User: The target is a putative beta-lactamase-inhibitor-like PepSY-like domain-containing protein from Duncaniella dubosii: MVYRTILSGSGVKSFSQNDSGYKVKITNGASLSFDTEYSWTFIDGNGVRLPEVIVYNQLPPALFNYLQGIEQQADVYAMSRDKTYYKLTMHDTIIIYEISTGKISYPDGKTLDT
The starting design is an antibody Fv: VH: QVQLQESGPGLVAPSQSLSITCTVSGFSLTSFGVNWVRQPPGKGLEWLGMIGTGGSTSYNSALKSRLSISKDNSKSQVFLKMNSLHTDDTARYYCARSGIHALAYWGQGTTLTVSS VL: DIVLTQSPASLSASVGETVTITCRASGNIGKLLAWYQQKQGKSPQLLVYYASNLADGVPSRFSGSGSGTQYSLKINSLQPEDFGSYYCQHRYYLPRTFGGGTKLEIK

A model of the two together, with the target as the first chain:
């Protein structure tokens, strides 16, 4: 699903598989990683901002609404996730979203008050 | 604790180049961008540019042709270079860490005087 | 580039007065505006982020407001330590820009 949106107008450059999952590199420079159940774990624009439609479709609604409320939804360069967290690489900083609580913080655990 | 400290040459002749180093501690340059801001004597703050988490740079539009910002993540250092100095470049130069909202952490600044 | 126009450029006031400083943006900046205080000889200090949120340790006599292109910093009951310069800055676009500053002096 997510790779179809990223592949729009582009193709697969390379594909690899290991015990942890799959990695796809796109001719437009983007990279995707998936777990063994084909759920994405990493989406990387490789220095290019991710399309807002990908950010909207792939993030929890509360996290996307936070970004939209601060008008940063177009500033996401990469995203990763596991069962506990989403991690967003923004231009100015990295932010962490904890799935169980909805808490958004810097990588050191400090809140985004500053 | 988060700290930033600027160091530079103090006095430089016109037409020469400036090189200022911002040394940071208490955070990783892969997690936070760094901004450069200057302030001429008795005047306001002027944003010079920044380097983002991934190494992308952006610059003040009026100064872009003379500015270069780079970093060394492993040394926790950010570098400002400015070419073709004029006496109008005399100022205090600050580095500041980007948060998602604002610049909460600033260095003490270092003074550059451009004089013949 | 977004131009931030601060008003007034300078202001004289007495301890105990209430003052308001404004920042007008040349385009919508979506509350992505911060206010900084700079005392003579010191580095700038963050006062307000996201238009209205006080930074840690900032007294409640400071308040920020605004949206779109119009923003204000209000200081109630001025104290001696509030005199200095005030700057707005946006982070809506690159390049970032500062306002021209407002110097707040004792009357």
How does it sit?

Model: All structures and binding changes here are computed by a prediction model, not measured. H: and L: mark the heavy and light chains, each numbered sequentially; unprefixed residues are the target's.

The antibody surrounds the loop from His91 to Thr93. Asp92 forms salt bridges with L:Arg91 and L:Arg96 and hydrogen bonds with H:Ser98 and H:Gly33. H:Ser31 and H:Thr53 hydrogen-bond on either side, while H:Ile100 lies against Met90, Thr93 and Tyr106. This design is the first reference.

User: True or false: H:Ser31 to Asp with H:Gly54 to Arg changes binding very little.

Model: False; predicted binding improves. H:Gly54 has no steady contact, whereas arginine reaches Asp44 for a salt bridge and rests on Thr89. H:Asp31 keeps serine's contacts, and H:Ile100 gains Ile95. The new charge pair plausibly helps, though this trial cannot separate the substitutions. Both enter the reference.

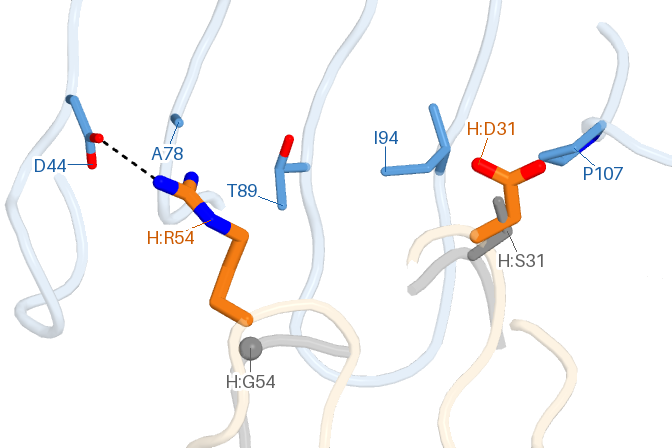
H:Ser31 to Asp and H:Gly54 to Arg near Asp44, Thr89 and Ile94, with old side chains gray, new ones orange and target residues blue. Each close-up shows one of several predicted models, with close polar atoms joined by dashes; some don't hold up in repeat predictions, and the text doesn't count them.

User: Would H:Thr30 to Val, H:Ser58 to Ala and H:His101 to Val leave binding unaffected?

Model: No, predicted binding drops sharply. In the reference, H:His101 leans on Ile70, while the other two only graze the target. The variant has no reliable placement, so losing histidine's reach is just one possible cause.

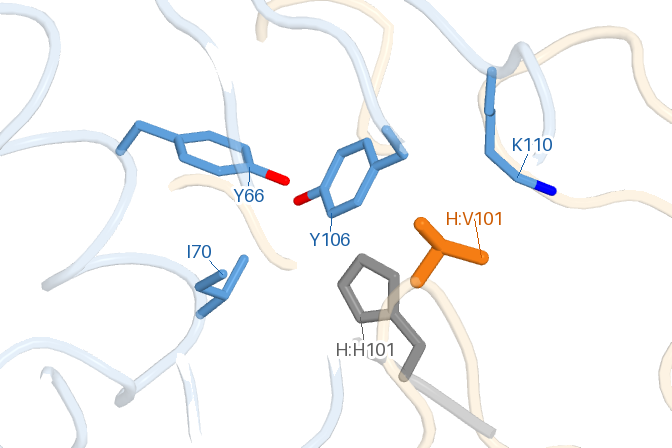
H:His101 to Val near Tyr66 and Ile70.

User: Up, down or flat: H:Asp31 to Tyr, H:Thr53 to Ile and L:Arg91 to Asn?

Model: Down, as predicted, with the pose uncertain. Isoleucine lacks the hydroxyl that H:Thr53 offers Met90's backbone, and asparagine cannot replace L:Arg91's salt bridge to Asp92. Either loss, or the bulky tyrosine, could matter.

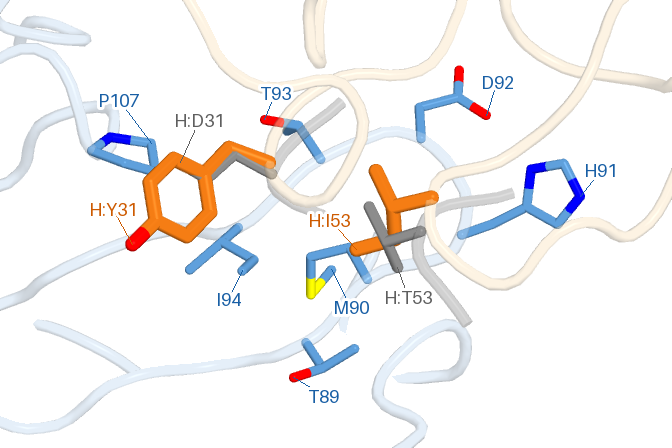
H:Thr53 to Ile and H:Asp31 to Tyr along Met90 to Ile94.

User: True or false: H:Thr53 to Ser, L:Asp56 to Tyr and L:Arg96 to Leu strengthen binding.

Model: False; expected binding is much weaker, and no dependable pose emerges. Serine retains a hydroxyl, and L:Asp56 has no steady contact in this reference. Leucine removes a positive partner of Asp92, a plausible but unproven cause.

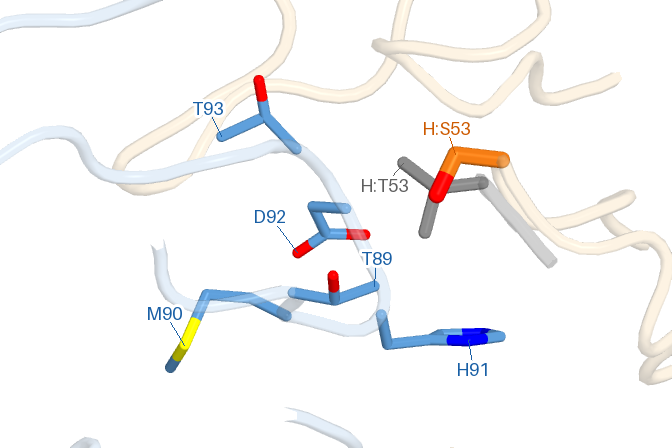
H:Thr53 to Ser near Met90 and His91, overlaid on the reference pose.

User: Does H:Thr53 to Trp alone improve or worsen binding?

Model: It greatly worsens predicted binding. Threonine hydrogen-bonds to the backbones of Met90 and His91 and nestles against Thr93. Tryptophan's placement is unresolved, but its large ring probably cannot fit so close to the target's main chain.

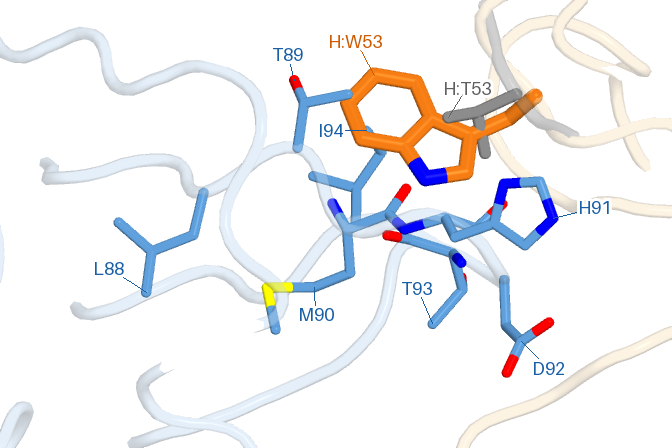
H:Thr53 to Trp beside Met90 to Thr93, overlaid on the reference pose.

User: Should I prioritize H:Ala104 to Glu?

Model: Yes; predicted binding rises greatly. Alanine makes no steady contact in the reference, while the longer, negative glutamate forms a salt bridge with Lys110. L:Asp56 now pairs with that lysine too, which probably helps outweigh a lost hydrogen bond between L:Arg91 and Gln72. H:Glu104 joins the reference.

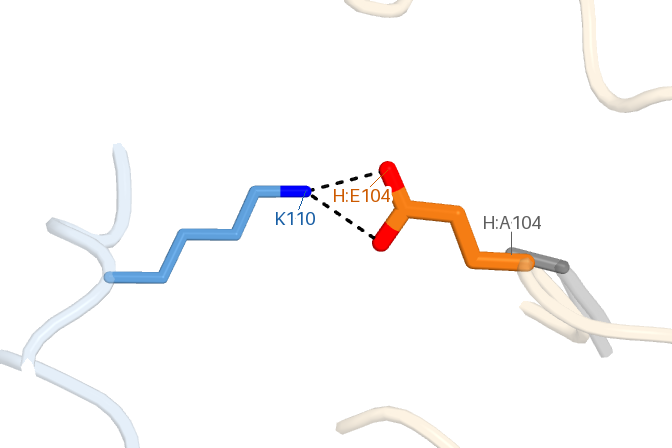
H:Ala104 to Glu beside Lys110.

User: True or false: H:Arg54 to Asp, H:Ser56 to Thr and H:Glu104 to Ser make little difference.

Model: False; modelled binding deteriorates badly, leaving no trustworthy pose. The residues that pair with Asp44 and Lys110 both disappear, and the new aspartate may repel Asp44. These seem likelier causes than threonine replacing a serine that just brushes His91.

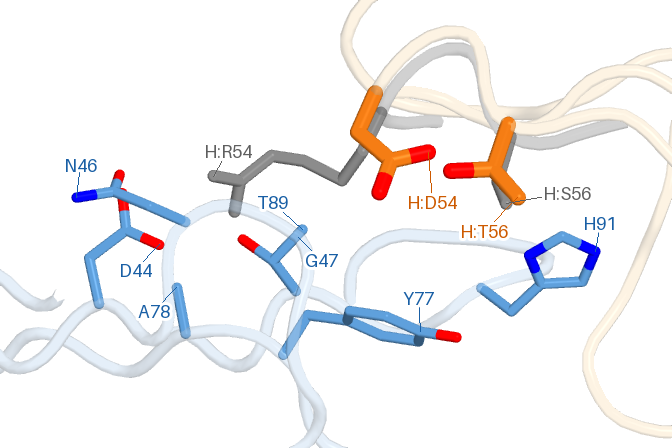
H:Arg54 to Asp and H:Ser56 to Thr near Asp44 and His91, overlaid on the reference pose.

User: Is binding unaffected by H:Gly33 to Val, L:Gly30 to Gln and L:Leu94 to Ile?

Model: No, it is predicted to fall steeply. H:Gly33 makes a backbone hydrogen bond with Asp92, and a branched side chain may crowd that close approach. The light-chain positions make only glancing contacts, but without a credible pose the cause stays open.

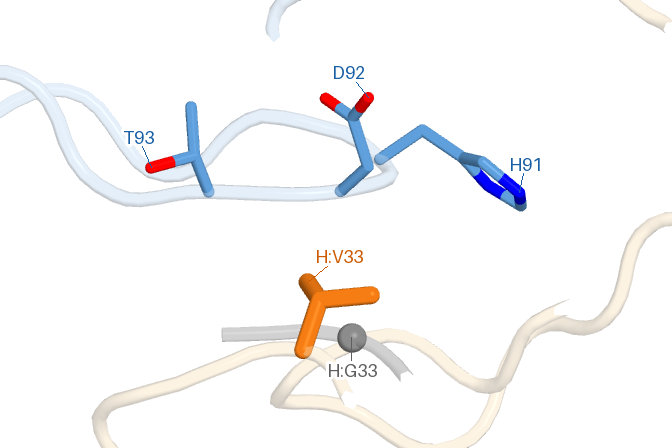
H:Gly33 to Val beside His91, Asp92 and Thr93.

User: Up, down or flat: H:Asp31 to Glu, H:Ile100 to Ser and L:Asp56 to Ile?

Model: Far down in the prediction, with no settled pose. H:Ile100 fills a largely nonpolar patch of Met90, Thr93, Ile95, Tyr106 and Leu112, which small, polar serine would cover poorly. L:Asp56's salt bridge to Lys110 also goes, and no substitution can be singled out.

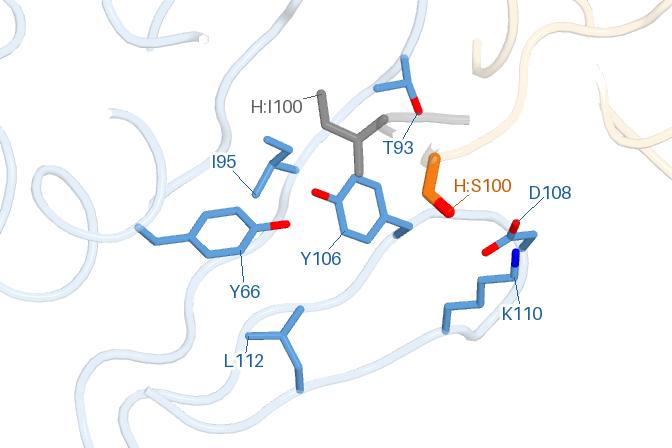
H:Ile100 to Ser among Ile95, Tyr106 and Leu112.

User: True or false: H:Asp31 to Phe strengthens binding.

Model: False; predicted binding weakens. Phenylalanine keeps the backbone hydrogen bonds to Thr93 and Ile94 and the packing against Ile94 and Pro107, while L:Leu94 gains contact with His91. The contacts do not explain the decline.

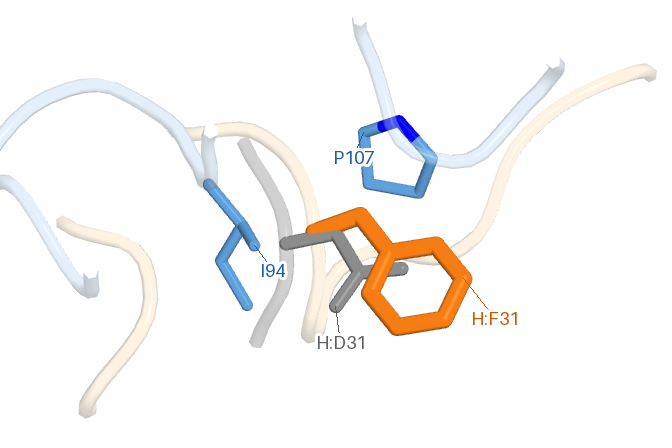
H:Asp31 to Phe beside Ile94 and Pro107.

User: Do H:Ser56 to Arg, L:Leu32 to Val and L:Leu94 to Ser improve or worsen binding?

Model: They improve predicted binding. Arginine's long side chain lies against His91, which H:Ser56 only skims. The smaller light-chain residues give up faint contacts, and L:Tyr92 settles against Glu71. Better packing may explain the gain, but the credit belongs to the set. All three enter the reference.

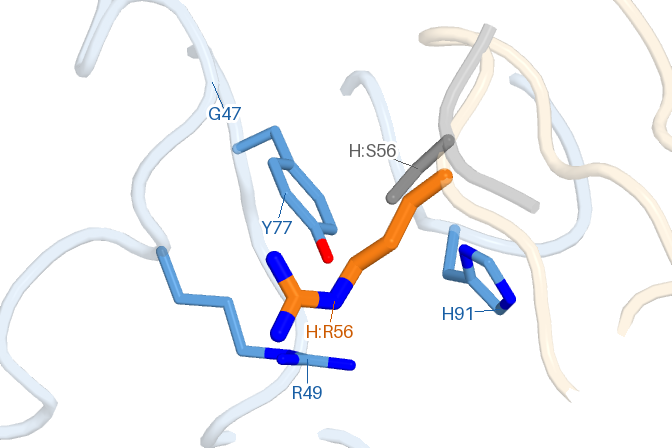
H:Ser56 to Arg near Tyr77 and His91.

User: Should I prioritize H:Asp31 to Glu with H:Phe32 to Arg?

Model: No; expected binding falls heavily and the placement becomes doubtful. H:Phe32's ring rests on Thr93, Tyr106 and Pro107, an uncharged surface that probably suits arginine poorly. Glutamate's extra length could also contribute.

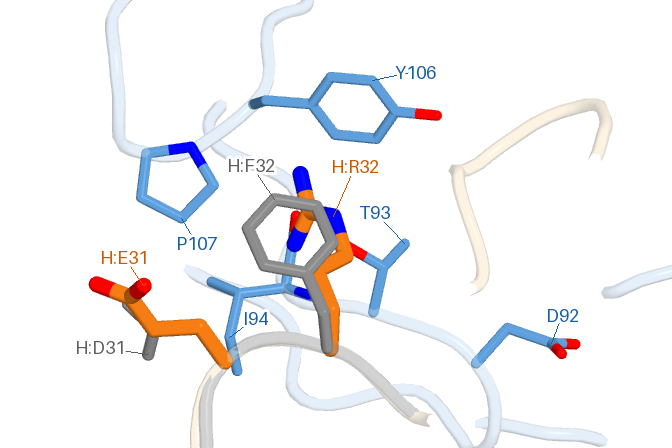
H:Phe32 to Arg and H:Asp31 to Glu near Thr93, Tyr106 and Pro107, overlaid on the reference pose.

User: True or false: H:Phe32 to Leu, H:Arg56 to His and H:Tyr105 to Arg hardly change binding.

Model: False; predicted binding is much poorer, with no clear pose. Leucine lacks phenylalanine's flat face, histidine shortens the side chain covering His91, and arginine brings positive charge near Lys110, which H:Tyr105 grazes. Any of these might hurt.

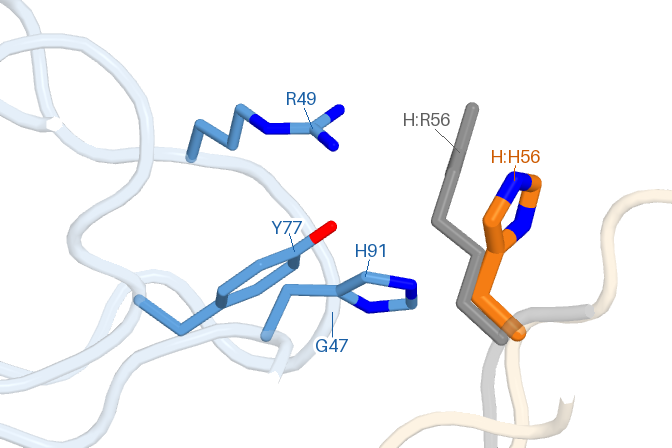
H:Arg56 to His near Tyr77 and His91, overlaid on the reference pose.

User: Would H:Thr53 to Leu, H:Arg54 to Ser and H:Ser98 to Ala leave binding as it is?

Model: No, computed binding drops a long way. H:Leu53 touches Asp92, Thr93 and Ile94 but loses both of threonine's hydrogen bonds. H:Ser54 gives up the Asp44 salt bridge, and H:Ala98 touches Asp92 without hydrogen-bonding. Packing apparently cannot make up for these combined polar losses.

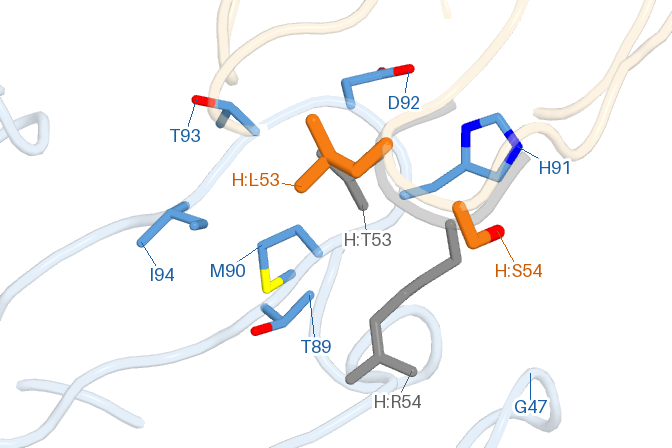
H:Thr53 to Leu and H:Arg54 to Ser along Thr89 to Ile94.

User: Up, down or flat: H:Asp31 back to Ser?

Model: Down, according to the prediction. Serine keeps its contacts with Thr93 and Pro107 but loses the backbone hydrogen bond and packing with Ile94. Aspartate therefore contributes in this reference, perhaps by steadying the loop, though phenylalanine's result shows that these contacts alone are not enough.

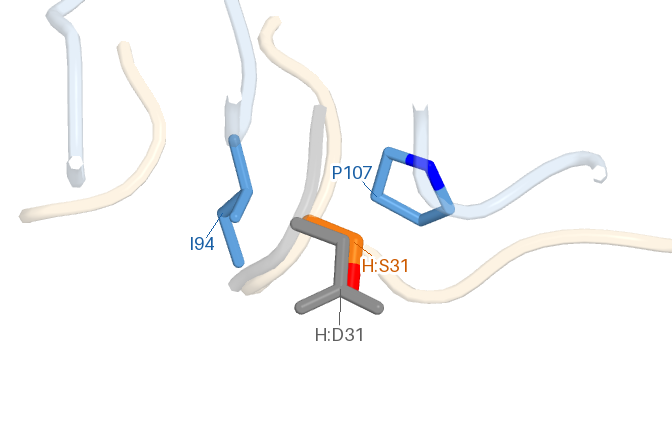
H:Asp31 to Ser beside Ile94 and Pro107.

User: True or false: H:Asp31 to Asn, H:Arg56 to Gln and H:Ser98 to Arg strengthen binding.

Model: False; predicted binding is far weaker, and the pose is undetermined. H:Ser98 hydrogen-bonds to Asp92, which already has two arginine partners, so a third may not fit. The other substitutions alter residues touching Ile94 and His91 and could share responsibility.

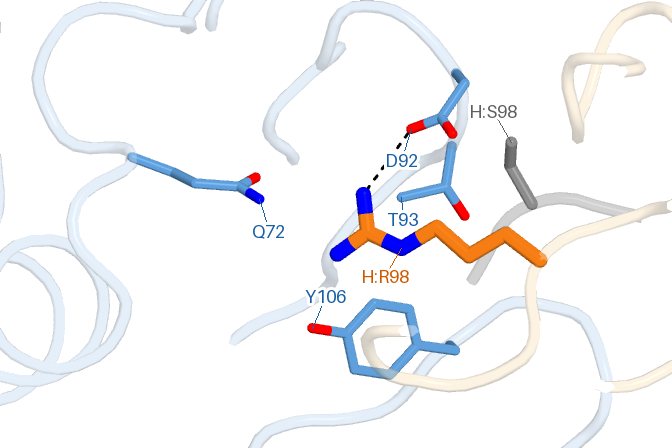
H:Ser98 to Arg near Gln72, Asp92 and Thr93.

User: Which design is best overall, and what does this target want?

Model: The best carries H:Asp31, H:Arg54, H:Arg56, H:Glu104, L:Val32 and L:Ser94: VH: QVQLQESGPGLVAPSQSLSITCTVSGFSLTDFGVNWVRQPPGKGLEWLGMIGTRGRTSYNSALKSRLSISKDNSKSQVFLKMNSLHTDDTARYYCARSGIHALEYWGQGTTLTVSS VL: DIVLTQSPASLSASVGETVTITCRASGNIGKVLAWYQQKQGKSPQLLVYYASNLADGVPSRFSGSGSGTQYSLKINSLQPEDFGSYYCQHRYYSPRTFGGGTKLEIK

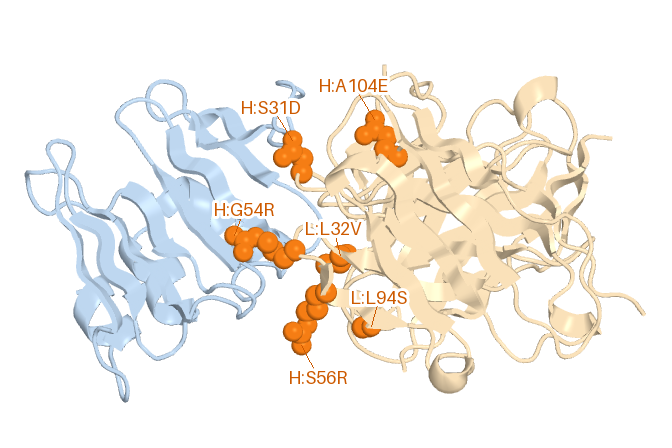
The final complex, with the target pale blue, the antibody pale orange and side chains that differ from the start as orange spheres.

Its predicted binding is far better than the start's, with moderate confidence in the interface.

The predictions favor surrounding Asp92 with positive L:Arg91 and L:Arg96, the hydroxyl of H:Ser98 and the backbone of H:Gly33, with small, polar H:Thr53 holding the adjacent main chain. They favor aromatic H:Phe32 and aliphatic H:Ile100 around Thr93 and Tyr106, and long H:Arg56 over His91. Farther out, they favor complementary charges: H:Arg54 for Asp44 and H:Glu104 for Lys110.

Single substitutions support glutamate at H:104 and aspartate over serine or phenylalanine at H:31, and argue against tryptophan at H:53. The other preferences are inferred from contacts and grouped substitutions, which suggest avoiding bulk against the central loop, polar replacements in the nonpolar patch and the removal of salt-bridge partners.